# Editing a minibinder against an archaeal Lrp/AsnC regulator

The target was an archaeal transcriptional regulator of the Lrp/AsnC family. Its binding site lay along a strand, flanked by a helix and loops.

Target sequence: MAQAYVLMNTKLGCEKDVENALKEIPEVKMTWLLYGVYDIIALVEARNEDILKNVIHEQIRKLEKVNTTITNLII

Starting minibinder, 77 residues: DRYVLELKINIDGRILYSEIDAISPRDLLTALADYLEFIVEENPGARIEIEAKLNNEDDEEVAASIAAIIAKAEQHQ

Predicted structure:
Amino acid sequence: MAQAYVLMNTKLGCEKDVENALKEIPEVKMTWLLYGVYDIIALVEARNEDILKNVIHEQIRKLEKVNTTITNLII
Amino acid sequence: DRYVLELKINIDGRILYSEIDAISPRDLLTALADYLEFIVEENPGARIEIEAKLNNEDDEEVAASIAAIIAKAEQHQ
């Protein structure tokens, strides 16, 4: 299993919409709304690192209202 | 289209693998500076060594700005 935490900024006022979209991604195990510089943190878990990176790159980062991300790999 | 910066951060032998992704060079550099400042503040007195790879190295101005931000974090003592 491979894990990452993904910190995200969203378009202003879109935090809940982005959180809802994240919850539809099976590899996204938890989400938290944040107060401060970043809007959301997500725990992402996949079978291996290749699947993990693909989910982050092709699903999370491609959400329209996601601006900046910081990903920390936990392996 | 997006700027992706891969980071390998060595903190007294402990390795962190991070990526910063942004839609503009300004957002990338702001996020990098803030993130590395956080790393330095959370690890007082630690030797910090950072390797970085940008997905588009042809942008020499952005690459130079990244290097400057990293050098500042590595020399924070």

All structures and changes in binding here came from computation, not experiment.

The binder's second strand paired with the target's strand: binder Y17, E19 and D21 made backbone hydrogen bonds with target L73, T71 and T69, respectively. Each mutant was built on the running best, initially this starting design. Residues belong to the binder unless assigned to the target.

## The paired strand and its neighbours

Mutant 1, D to H at position 21 and Y to L at position 35, was predicted to lower affinity sharply. D21 had rested against target R61, while Y35, on the first helix, lay against target I70 and hydrogen-bonded to target N72. Histidine lacks the negative charge that suits arginine, and leucine lacks a hydroxyl. Either loss could have mattered, but no reliable bound structure emerged.

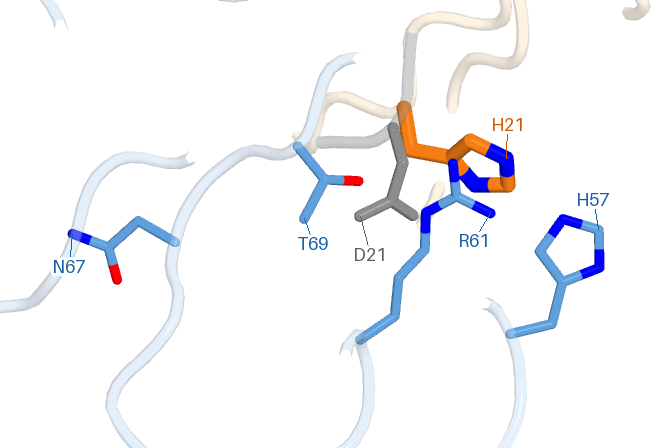
D to H at position 21 near target R61 and T69, with the old side chain gray, the new one orange and target residues blue. Here and below, any dashes link polar atoms that lie close in one sampled model; a bond that most other predictions lack is treated as absent in the text.

Mutant 2 combined V to Y at position 4, D to E at position 21 and D to G at position 27, and predicted engagement fell far below the running best. V4, on the first strand, had only grazed target R61, as helical D27 had target T68. Keeping the charge at position 21 was not enough in this combination, though the uncertain model could not identify a culprit.

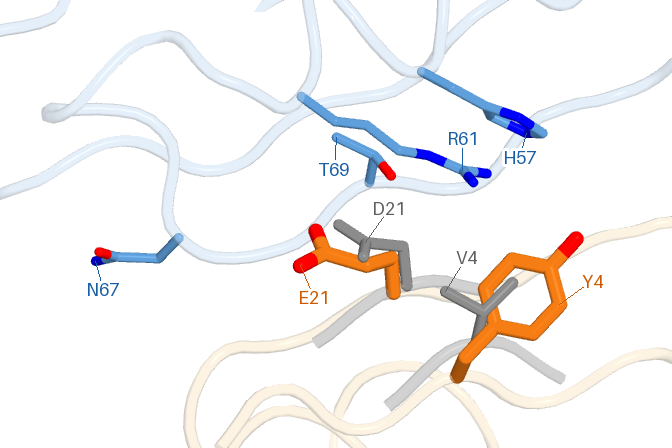
D to E at position 21 and V to Y at position 4, near target H57, R61 and T69.

Carrying E to S at position 19 and D to Y at position 21, mutant 3 was impaired in predicted binding. Both positions kept their backbone pairing. S19 hydrogen-bonded to target R61 but lost glutamate's salt bridge to it and hydrogen bond to target H57. Y21 lay against target R61 and bonded to its backbone. Elsewhere, R2 lost its bond to target N67 and Y17 its packing against target L73, while D27 and D34 gained contact with target T68 and V37. These gains apparently did not offset the losses.

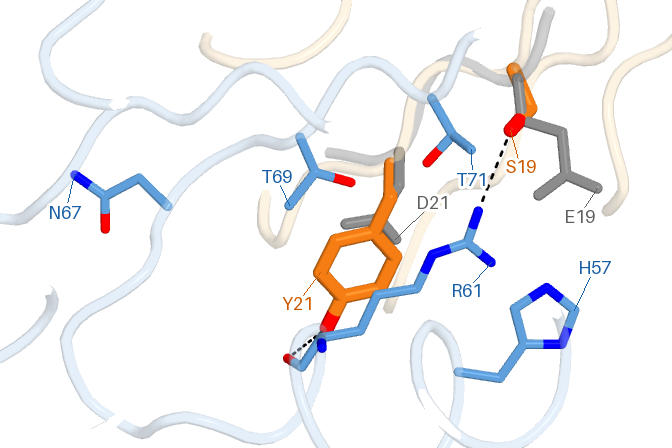
E to S at position 19 and D to Y at position 21, near target H57, R61, T69 and T71.

With E to I at position 19 and Y to F at position 35, the modelled association of mutant 4 deteriorated greatly. The edits removed the polar groups that had reached target H57, R61 and N72, which may explain why the binder could no longer be placed with confidence.

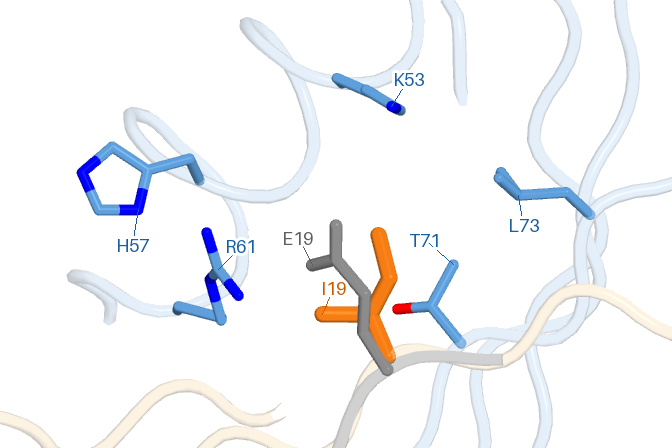
E to I at position 19, near target H57, R61 and T71.

Versus the running best, mutant 5, R to W at position 2 and D to Y at position 21, was predicted to bind far worse. R2, on the first strand, had hydrogen-bonded to the backbone of target N67. Y21 had been accommodated in mutant 3, so the uncertain placement here may have reflected tryptophan or the combination of bulky rings.

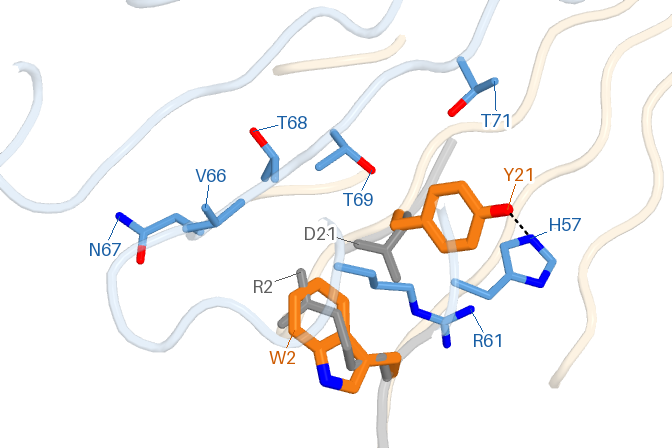
R to W at position 2 and D to Y at position 21, near target R61, N67 and T69.

Relative to the running best, A to L at position 22 and I to S at position 23 greatly weakened the predicted association in mutant 6. A22 had brushed target N67 and T68, and I23, in the following loop, target N67. Leucine may have crowded the strand's end, but there was no dependable structure to check.

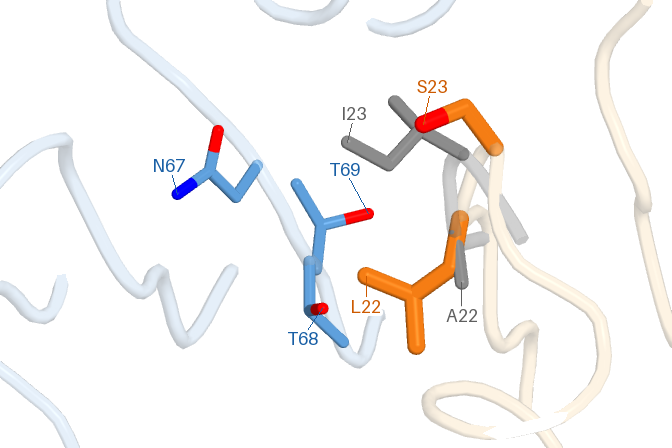
A to L at position 22 and I to S at position 23, overlaid on the earlier design's pose beside target N67, T68 and T69.

Mutant 7, R to Y at position 2 and E to Y at position 19, was computed to be strongly affinity-lowering. Its contacts were unresolved. Tyrosine can form hydrogen bonds, but it lacks the charge with which E19 had engaged target R61, and might not reach target N67 as R2 had.

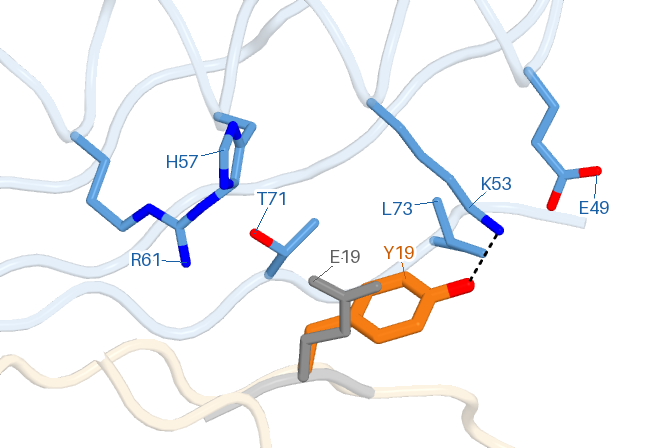
E to Y at position 19, near target K53, H57 and R61.

## The patch around target I70 and L73

Mutant 8 carried R to I at position 2, Y to S at position 17 and A to Q at position 31, and its predicted engagement was much reduced. Isoleucine could not replace R2's side-chain hydrogen bond, and serine offered little surface to target L73. Glutamine added bulk where A31 had skimmed target Y38, T68 and I70. Without a trustworthy complex, each remained a possible cause.

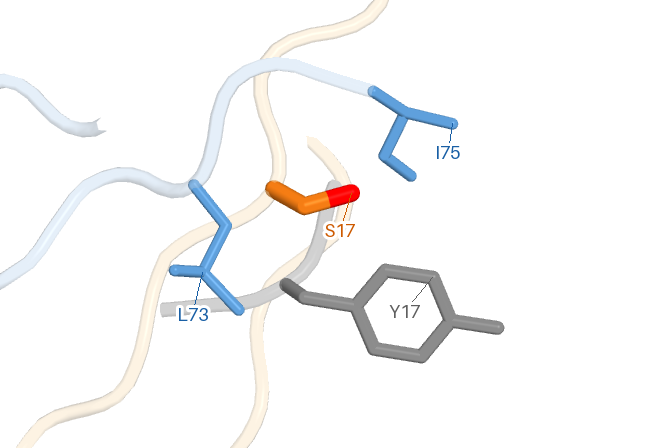
Y to S at position 17, beside target L73 and I75.

Carrying Y to I at position 17 and Y to M at position 35, mutant 9 was severely impaired in predicted binding and had no well-defined placement. Hydrophobic side chains alone apparently could not replace both tyrosines, with their packing against target L73 and I70 and Y35's bond to target N72.

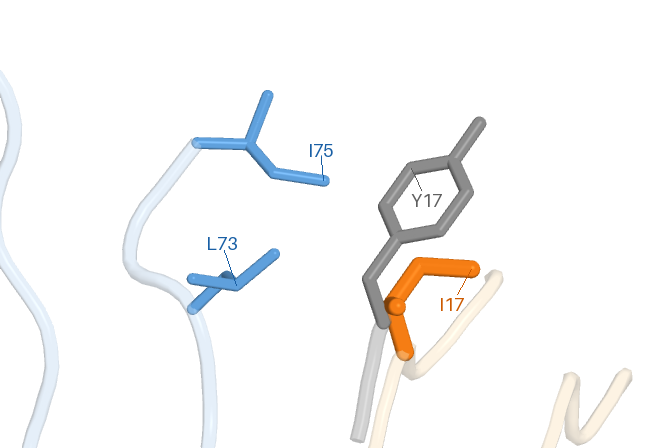
Y to I at position 17, beside target L73 and I75.

With P to S at position 25 and Y to F at position 35, the modelled association of mutant 10 deteriorated. F35 still lay against target I70 but lost the hydrogen bond to target N72, while D34 gained contact with target V37. This suggested that the hydroxyl mattered, although the edit at position 25, which made no lasting contact, could have affected the first helix.

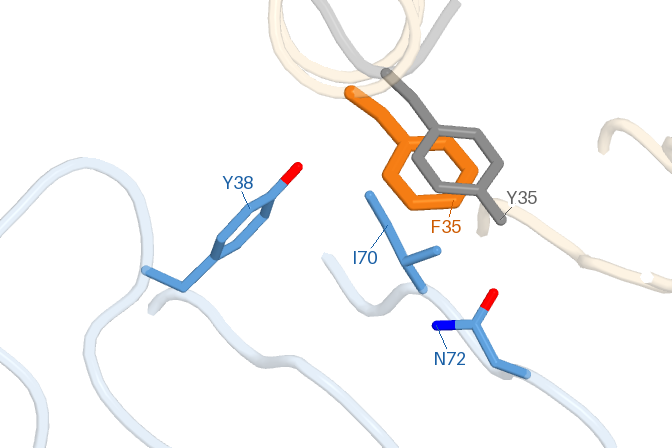
Y to F at position 35, beside target Y38, I70 and N72.

## The target loop around R61 and the binder's supporting helices

Versus the running best, still the starting design, mutant 11, with I to K at position 23, E to G at position 37 and I to K at position 70, was predicted to bind better. Where I23 had only brushed target N67, K23 packed against it and hydrogen-bonded to it and to the backbones of target E64 and V66. Lysine's long reach and terminal amine suit exposed loop carbonyls. Binder positions 37 and 70, both helical, made no lasting target contact, so K23 was the likeliest contributor, though it was never tested alone. All three edits were carried forward.

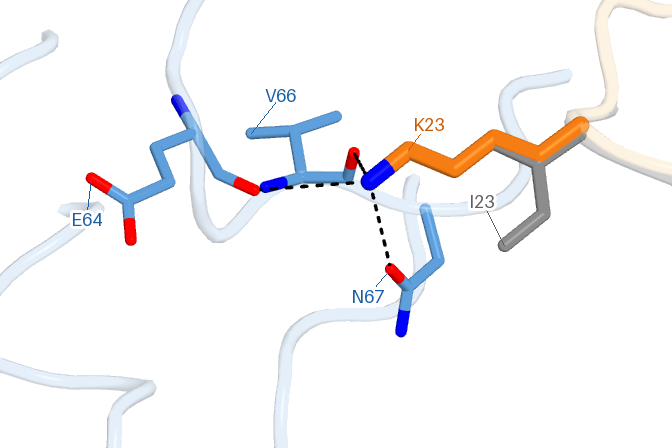
I to K at position 23, beside target E64, V66 and N67.

Relative to this running best, Y to M at position 17, D to H at position 21 and Y to I at position 35 greatly weakened the predicted association in mutant 12. Y17 had covered target L73 and I75, D21 had formed a salt bridge with target R61, and Y35 had engaged target I70 and N72. No credible complex emerged, perhaps because contacts all along the strand were disturbed together.

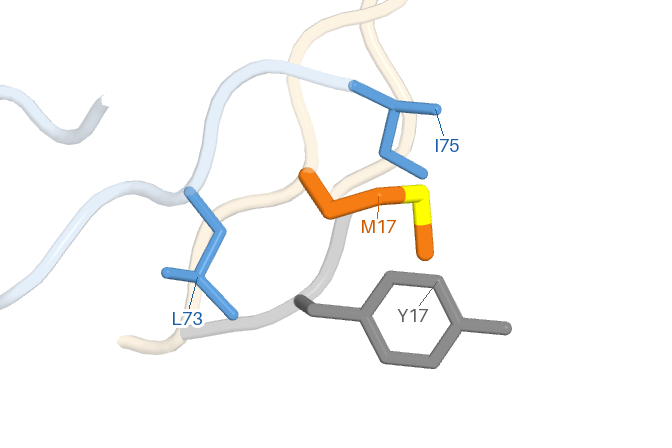
Y to M at position 17, beside target L73 and I75.

Mutant 13, R to V at position 2 and A to S at position 33, was predicted to enhance affinity and became the running best. Neither new side chain touched the target consistently. R2's bond to target N67 disappeared, as did K23's bonds to target E64 and N67, but D1 gained packing and a salt bridge with target R61. Valine favors strands and may have helped position D1, although its effect was not separated from that of S33.

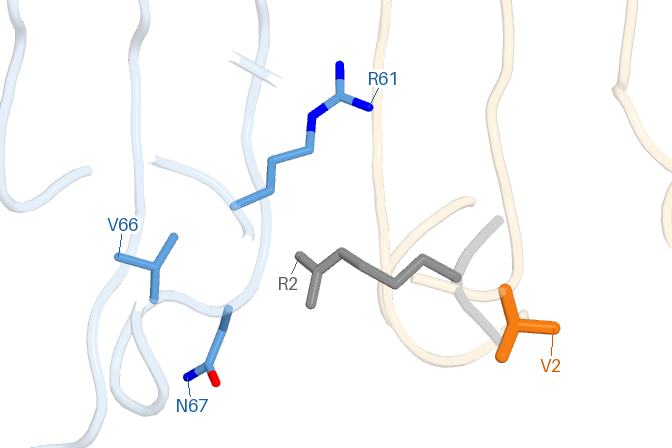
R to V at position 2, near target R61, V66 and N67.

Mutant 14 paired E to Y at position 19 with D to M at position 21, and predicted engagement dropped steeply. E19 had hydrogen-bonded to target H57, and D21 had rested against target R61. The new contacts could not be assigned, but removing both acids plausibly spoiled the match to this basic patch.

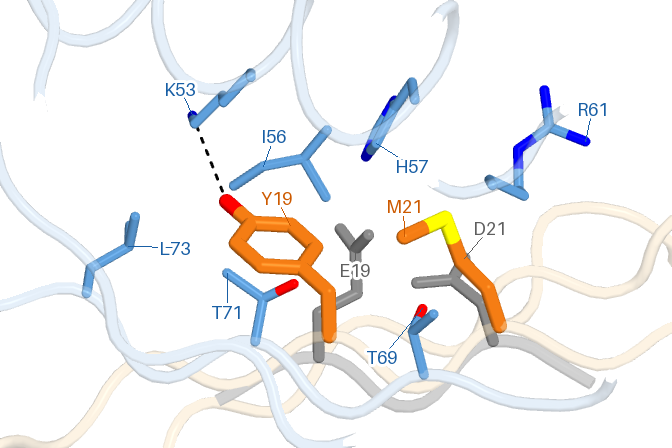
E to Y at position 19 and D to M at position 21, near target H57, R61, T69 and T71.

Carrying D to Y at position 1 and E to D at position 19, mutant 15 was greatly impaired in predicted binding. Tyrosine could not keep D1's salt bridge to target R61, and the shorter aspartate may have fallen short of target H57. The model was too uncertain to distinguish these explanations.

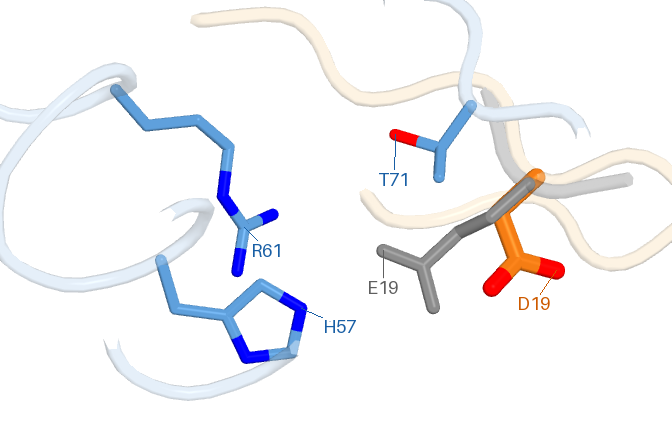
E to D at position 19, near target H57, R61 and T71.

With L to A at position 32 and N to R at position 56, the modelled association of mutant 16 improved, and both edits were kept. Neither position, in the first helix and a loop respectively, held a target contact before or after, so the contacts did not explain the gain.

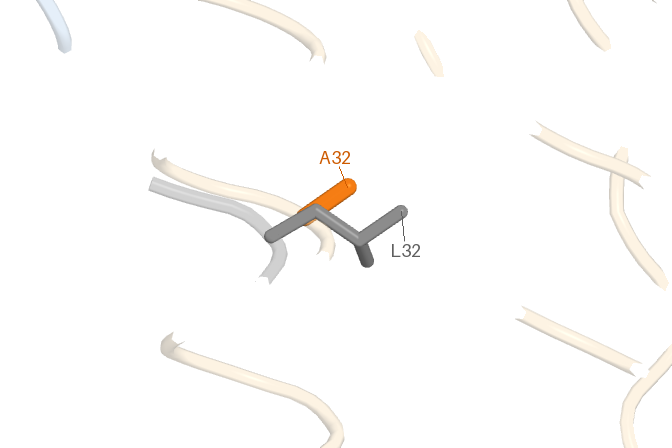
L to A at position 32, with no target residue near enough to draw.

## What this target wants from a binder

Mutant 16 was the best design overall, combining the edits of mutants 11, 13 and 16. It was predicted to bind far better than the start, with a confidently modelled interface.

Final sequence: DVYVLELKINIDGRILYSEIDAKSPRDLLTAASDYLGFIVEENPGARIEIEAKLNREDDEEVAASIAAIKAKAEQHQ

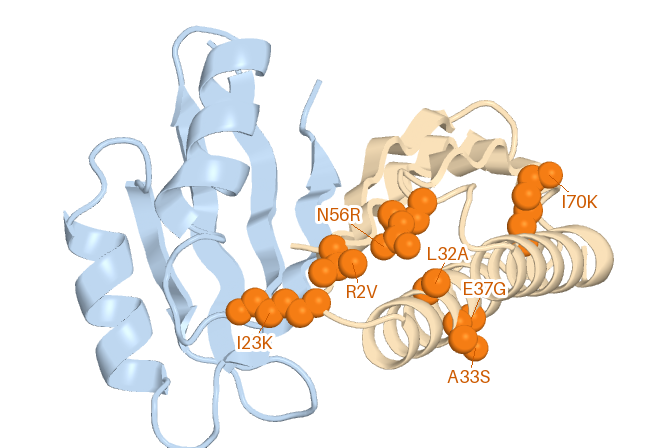
The final complex, with the target pale blue, the binder pale orange and side chains that differ from the start as orange spheres.

The predictions favored a binder strand paired with target T69, T71 and L73. Along it, aromatic Y17 covered target L73 and I75, small polar S18 bonded to target N72, and hydrophobic I20 met target I70. From the helix, Y35 supplied a ring for target I70 and a hydroxyl for target N72. The preferred designs also placed acids at positions 1, 19 and 21, near target H57 and R61, and a lysine at position 23 reaching the target's loop backbone. R2's hydrogen bond was dispensable.

The predictions argued against replacing those acids or either tyrosine, even with similar residues, and possibly against bulk at positions 22 and 31. Because every mutant combined edits, these warnings applied more firmly to the combinations than to any single substitution.